# Mutating a nanobody against a Nitrospinaceae glycosyltransferase

The target was a glycosyltransferase from Nitrospinaceae, possibly a single domain of a larger protein.

Target sequence: MSRTNPKAIIIFARNPVPGEVKTRLQSKWDADTVCRIYEAFLEDARLQLMELENVDCFVSIHSSQGADYFDRFKSCGFNVVEQEGVDLGQRMHQAFAKRFSEGYENVVIIGSDSPTLPIEYLRTALESRSDLVLGPSTDGGYYLIGMSGNVTDVFEGVDWGTDRVLFSTLEKVKECGASLTLLPPWYDVDTPQDLLFLETHLGLMEHAGLKGGKTTKSVIEKLNL

The site spanned helices, strands and loops. It included basic residues (R14, K22, R24), acidic ones (D113, D139, D163) and nonpolar or aromatic ones (F12, L88, M92, Y142, W160). The binder was a 117-residue nanobody, numbered sequentially along the chain rather than by an antibody scheme.

Starting nanobody: QVQLQESGGGLVQPGGSLRLSCAASGSISSSSAVGWYRQAPGKQREPVAISLRGGIIEYAEPVKGRFTISRDNAQNKVYLQMNSLKPEDTAVYYCWLGLGPFNDDSWGQGTQVTVSS

The two are predicted to dock like this:
């Protein structure tokens, strides 16, 4: 029993290996550059999750070949685990089921591709008592999914890797009658256009006095994109 | 869980042509990023041709002017027309679909292209 708080937040991540992360960005930048950008996303997510109170933090790694990178997460109190399942839906289902079996009351999964995501969206998700919490992404998926009490299985039959993921999830929610907390839409950074938008957005955030994405901003500036 | 299946690989002489096809089990919209990667023996998998959101197409430098990616979203297919093939194009070619929560890419099993005299 390693649980110390009633809530868990899990960041789904890949081991940052050149050529294996953010592959859409490799249309414009070499694999080493893209990997350093992804590492910056992970670092900003680590720092952001460390600001949360009364939550146990997990990083769940897909393709964990030589995962020494995540020692930095472990050293600041994250539970480092591996994703288990043959597709994304099974891996998320397993992650929720495992945390609920460990006695967590609220479990939130987030991606690692939204370095500008406001911390308040995470807090709202962790405080929700709805069966399901969704943070819809503008590309037709979601950047966050959370559950309270038990697994609400909205994963079976979803066509992962399409822009219909959110639509299929809506159909599943209607079928099971789950109560829903819906967070505001937000963007993932997947394409070169998204990265250019991100650079400007981070500049505006800094000018406005908003926190977040500082490691990402620094890395992007040094790469002179 | 979109499944991708490549076809159209094979043995071809230098200067020849091949057309690779990739069938997807699910809907491919114009907003989906799709493409082709390749992996030669002893090398890392590298991008070849990528079709991005907004109709943007990117080609790796060694294949510009020789390879053409196209997509048929109504039939859920992606194609790679490979002309003027060279021995250095020898590789396993993978269909790729990148769009989903948490940056979870889909890959085909690969089809072998061998350019040899």
């Amino acid at each position: 029993m390693s649980r110390t708080n009633p809530k868990a937040i899990i960041i789904f991540a890949r081991n940052p290996v050149p050529g294996e992360v953010k592959t859409r960005l490799q249309s414009k930048w070499d694999a080493d550059t893209v990997c350093r950008i992804y590492e910056a996303f992970l670092e900003d997510a680590r720092l952001q999750l460390m600001e949360l109170e009364n939550v146990d933090c997990f990083v769940s790694i897909h393709s964990s070949q030589g995962a020494d990178y995540f020692d930095r997460f472990k050293s600041c109190g994250f539970n480092v685990v591996e994703q288990e399942g043959v597709d994304l839906g099974q891996r998320m289902h397993q992650a929720f089921a495992k945390r609920f079996s460990e006695g967590y009351e609220n479990v939130v999964i987030i991606g690692s591709d939204s370095p500008t995501l406001p911390i308040e969206y995470l807090r709202t998700a962790l405080e929700s008592r709805s069966d399901l919490v969704l943070g819809p992404s503008t590309d037709g998926g979601y950047y966050l999914i959370g559950m309270s009490g038990n697994v609400t299985d909205v994963f079976e039959g979803v066509d992962w890797g399409t822009d219909r993921v959110l639509f299929s999830t809506l159909e599943k929610v209607k079928e099971c009658g789950a109560s829903l907390t819906l967070l505001p839409p937000w963007y993932d950074v997947d394409t070169p256009q998204d990265l250019l938008f991100l650079e400007t957005h981070l500049g505006l955030m800094e000018h406005a006095g908003l926190k977040g994405g500082k490691t990402t901003k620094s890395v992007i500036e040094k790469l002179n994109l | 869980q979109v499944q991708l299946q490549e076809s159209g690989g094979g043995l071809v002489q230098p200067g020849g042509s091949l057309r690779l096809s990739c069938a997807a089990s699910g809907s491919i919209s114009s907003s989906s990023a799709v493409g082709w990667y390749r992996q030669a023996p002893g090398k890392q998998r590298e991008p070849v041709a990528i079709s991005l959101r907004g109709g943007i197409i990117e080609y790796a430098e060694p294949v510009k002017g020789r390879f053409t990616i196209s997509r048929d979203n109504a039939q859920n297919k992606v194609y790679l027309q490979m002309n003027s093939l060279k021995p250095e194009d020898t590789a396993v070619y993978y269909c790729w679909l990148g769009l989903g929560p948490f940056n979870d890419d889909s890959w085909g099993q690969g089809t072998q292209v061998t350019v040899s005299s």

All structures and binding outcomes here were computed, and none was measured in an assay. Each step was compared with the baseline, the best design up to that point. The starting nanobody, which could not be placed reliably on the target, was the first baseline.

## Step 1: S27->Q

S27->Q in CDR1 was predicted to be harmless, ranking about level with the baseline. Glutamine offered a longer polar side chain, but the binding mode stayed uncertain and the mutation was not kept.

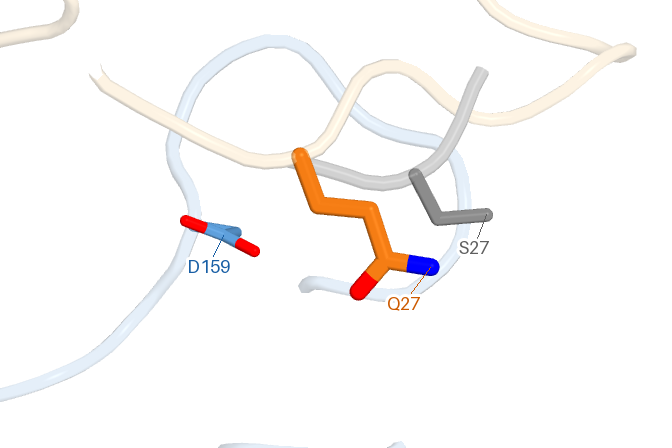
S27->Q near target D159, with the old side chain in gray, the new one in orange and target residues in blue. Throughout, dashed lines are the polar contacts of just the one model drawn; the text follows the consensus of the predictions, so the two can differ.

## Step 2: N103->R

With N103->R in CDR3, predicted affinity fell. A small neutral amide became a long cation, but neither version had a dependable pose from which to read a cause. N103 stayed.

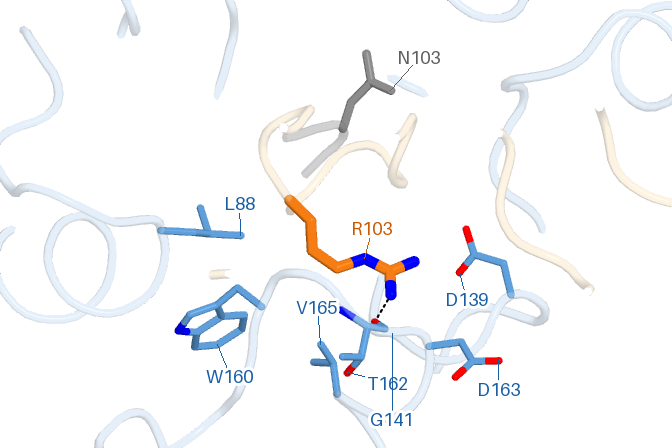
N103->R near target L88, D139, W160 and D163, with the old binder laid onto the new pose.

## Step 3: E58->R

E58->R in CDR2 ranked worse and was dropped. It reversed the side chain's charge, but with the placement still unresolved, no particular contact could be blamed.

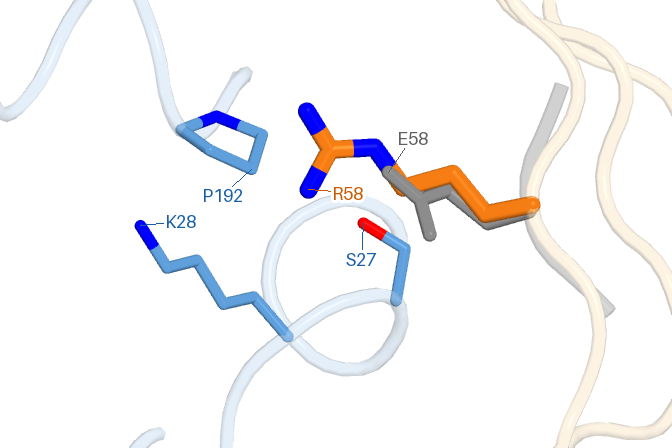
E58->R with target S27, K28 and P192.

## Step 4: E58->H

E58->H left predicted binding about unchanged and was not adopted. The pose remained uncertain. Since the largely neutral histidine was tolerated, losing the acid probably did not by itself account for arginine's penalty.

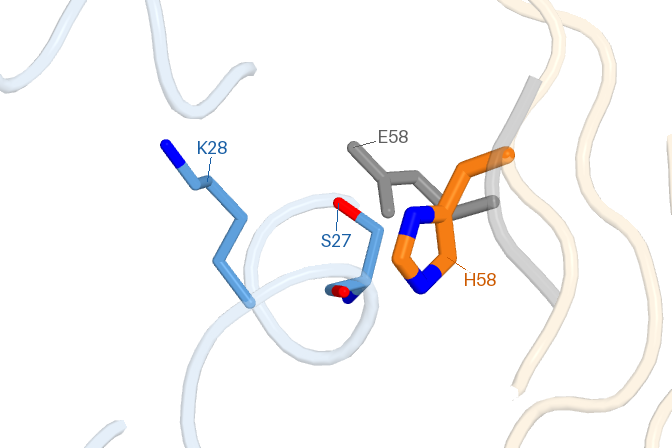
E58->H with target S27 and K28.

## Step 5: G98->N

G98->N in CDR3 was predicted to be harmless. Adding a polar side chain to this flexible position neither improved the design nor settled its orientation, so glycine remained.

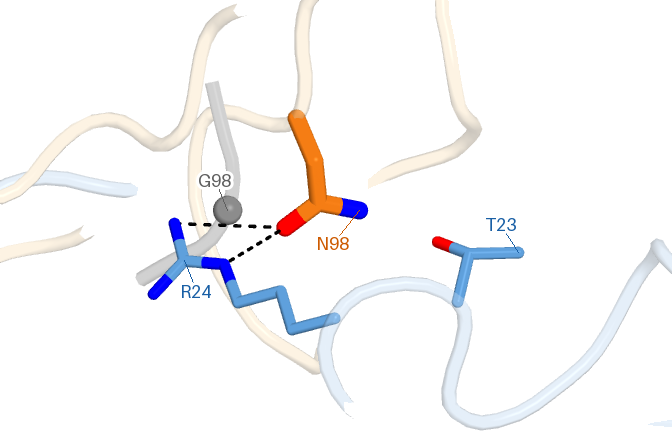
G98->N with target T23 and R24.

## Step 6: L99->I

L99->I in CDR3 was predicted to boost binding and became the baseline. The nanobody now had a credible pose, with I99 resting against target G161. Isoleucine is as hydrophobic as leucine but branches closer to the backbone, which may have favored a loop shape suited to the site.

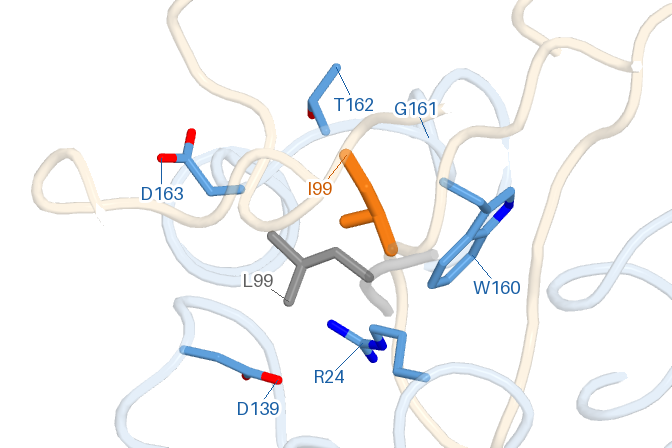
L99->I with target R24, D139, W160, G161, T162 and D163.

## Step 7: D105->N

D105->N in CDR3 ranked about the same as the baseline and was not kept. D105 had formed a salt bridge with target R14, whereas the neutral asparagine only grazed R14 and E20. That bridge apparently contributed little on balance.

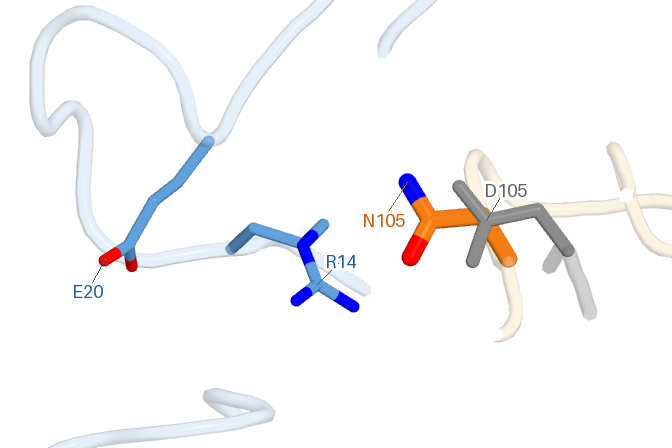
D105->N with target R14 and E20.

## Step 8: R53->D

R53->D in CDR2 made little difference to predicted affinity. R53 had lain against target D163, and aspartate put a like charge close to that acid. Repulsion might have been expected, so the contacts did not explain the tolerance. R53 was retained.

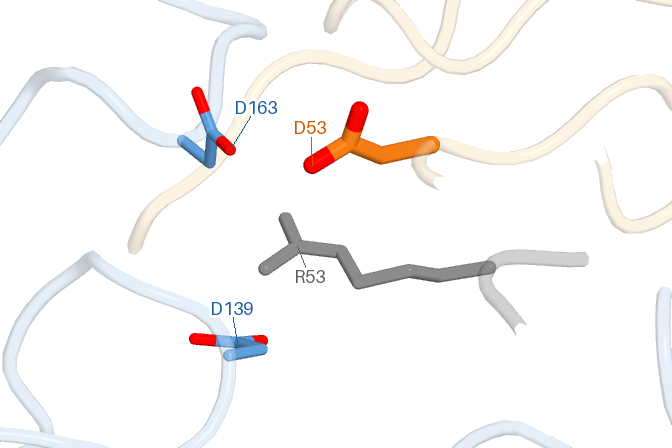
R53->D with target D139 and D163.

## Step 9: N103->T

N103->T was predicted to be severely harmful and was rejected. In the baseline, N103 hydrogen-bonded to target K22, S112 and D113, and its backbone bonded to R14. With threonine, the nanobody lost its defined pose. The shorter, branched side chain probably could not reproduce the reach and bonding pattern of the amide.

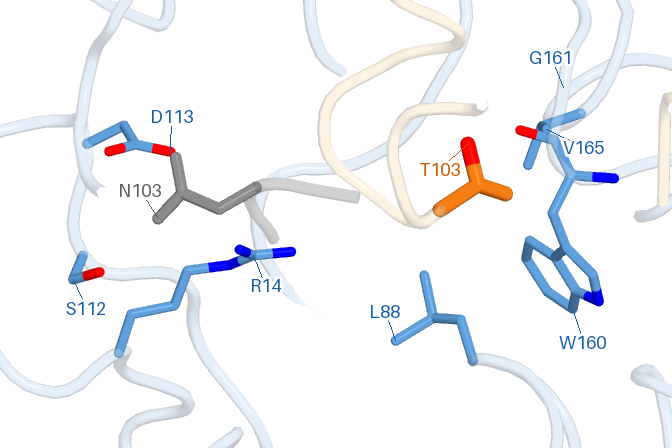
N103->T laid onto the baseline pose, with target R14, S112, D113 and W160.

## Step 10: N103->E

Predicted affinity fell steeply with N103->E, which was also discarded. The pose again became unreliable. Glutamate is longer than asparagine, cannot normally donate a side-chain hydrogen bond, and would bring negative charge toward target D113. Taken with the arginine and threonine results, this suggested that the position suited a compact, neutral group able to both donate and accept.

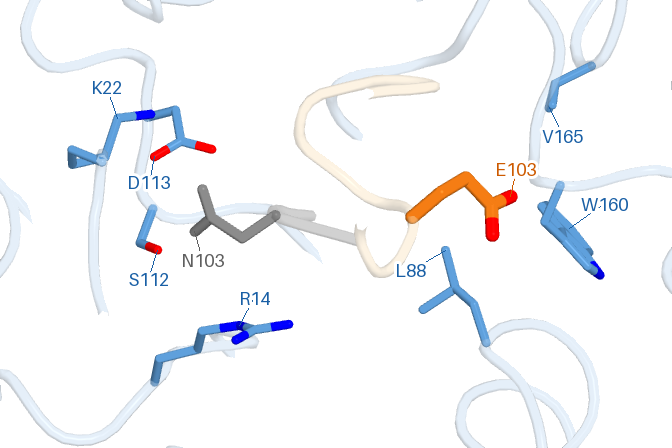
N103->E laid onto the baseline pose, with target R14, K22, S112 and D113.

## Step 11: G100->R

G100->R in CDR3 ranked better and joined I99 in the baseline. Glycine had only brushed target W160. Arginine lay along target D139 and D163, forming a salt bridge with D139 and a hydrogen bond to its backbone. A main-chain hydrogen bond also linked R100 to W160. A long cation plausibly suited this acidic patch.

The surrounding contacts shifted too. Binder P101 gained contact with target M92, and binder D104 paired with target R14. Meanwhile, I99 left target G161, F102 left target L88, and N103 lost its backbone bond to R14. The benefit may therefore have included a reseating of the loop.

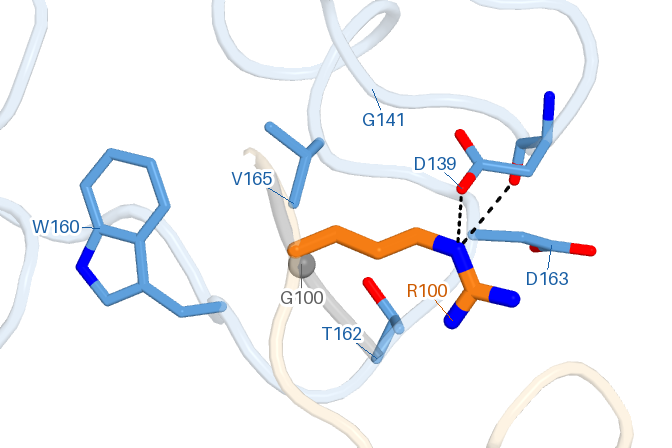
G100->R with target D139, W160, T162 and D163.

## Step 12: R100->D

R100->D was predicted to diminish binding sharply, so R100 stayed. No trustworthy pose remained. Aspartate could not make the salt bridge and would have faced the like charges of target D139 and D163. Glycine had supported a pose without that bridge, which suggested that the acid was actively unfavorable.

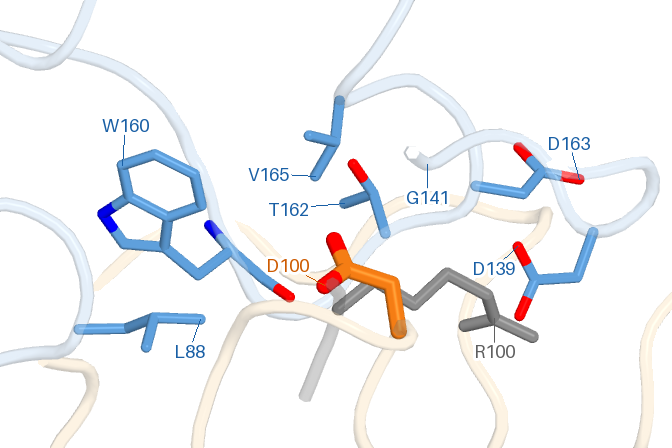
R100->D laid onto the baseline pose, with target D139, W160 and D163.

## Step 13: P101->V

P101->V in CDR3 was predicted to be harmless but was not carried forward. Proline had nestled against target L88, M92, Y142 and W160, and valine kept all but M92. Binder D105 gained a salt bridge with target R14, while the R100 bridge to target D139 and the N103 hydrogen bond to target D113 disappeared. A small nonpolar side chain seemed sufficient here, though other changes may have offset one another.

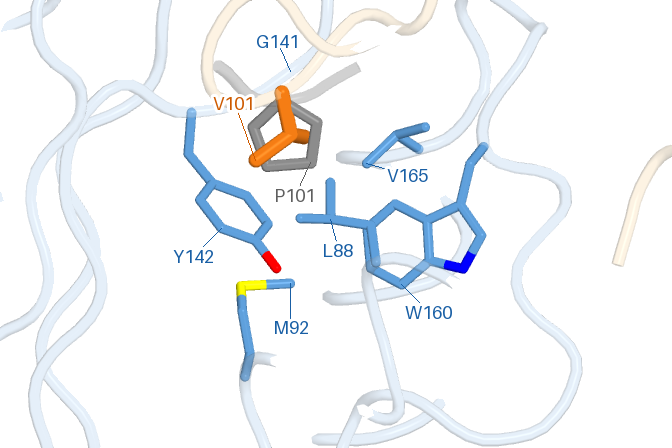
P101->V with target L88, M92, Y142 and W160.

## Step 14: L52->F

L52->F in CDR2 ranked worse and was set aside. Leucine had scarcely reached target R24, whereas phenylalanine pressed against R24, T191 and P192. Binder R53 traded its salt bridge with target D163 for one with D194. Binder E58 paired with target K28, the D104 backbone bonded to target R24, and framework Q44 lost contact with target A31. The ring may have pushed the nanobody into a less favorable position despite the new contacts.

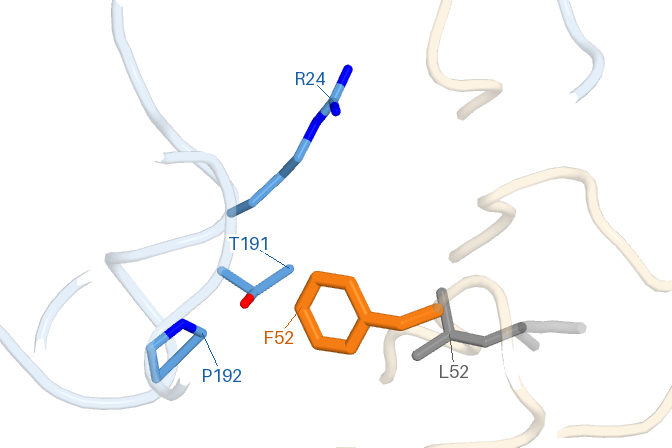
L52->F with target R24, T191 and P192.

## Step 15: L52->G

With L52->G, predicted affinity rose, and the mutation was kept. Like leucine, glycine made only glancing contact with target R24. The gains lay elsewhere: binder Q44 met target P18, and binder R53 hydrogen-bonded to the backbone of target T138. Glycine ranked above leucine and phenylalanine below it, suggesting that less bulk or more flexibility let neighboring residues settle.

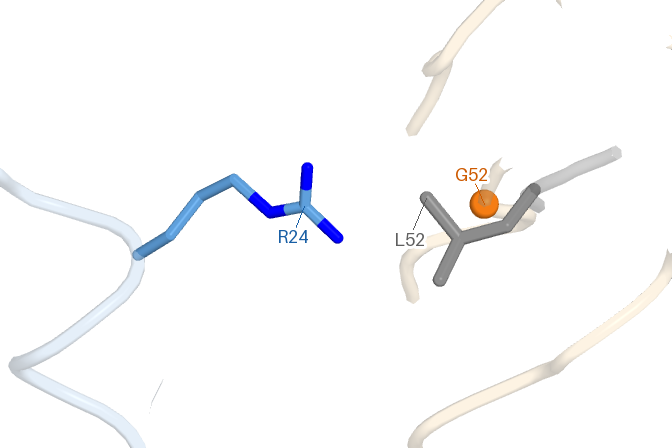
L52->G with target R24.

## The resulting design

The best design carried L52->G + L99->I + G100->R. It ranked far better than the start, although its predicted interface was only moderately confident.

Final nanobody: QVQLQESGGGLVQPGGSLRLSCAASGSISSSSAVGWYRQAPGKQREPVAISGRGGIIEYAEPVKGRFTISRDNAQNKVYLQMNSLKPEDTAVYYCWLGIRPFNDDSWGQGTQVTVSS

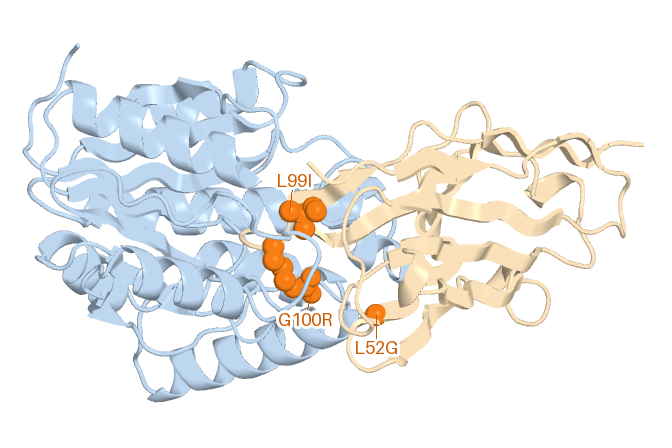
The final complex, with the target in pale blue, the binder in pale orange and the mutated side chains as orange spheres.

## What the target favored

The predictions favored an interface centered on CDR3, with nonpolar residues flanked by specific polar partners. In the final model, binder I99 met target L88 and W160, and P101 met these along with M92 and Y142. Binder F102 lay among target F12, M92, I109, I110, G111, Y142 and Y143. Isoleucine was preferred to leucine at 99, and valine was tolerated at 101. The aromatic at 102 looked well suited but was never varied.

Among the polar contacts, the predictions favored arginine at binder 100 against target D139, and asparagine at 103 beside target D113 and D190. Binder D104, also never varied, formed salt bridges with target R14 and R91. Around this core, binder S31 bonded to target D163, R53 to the backbone of target T138 and D139, and framework Y37 to target T23. The charges at binder 53 and 105 mattered little when tested, and glycine was favored at 52.

The predictions argued most strongly against aspartate at binder 100 and threonine or glutamate at 103. They also disfavored a bulky ring at 52 and, on weaker structural evidence, arginine at 58 or 103.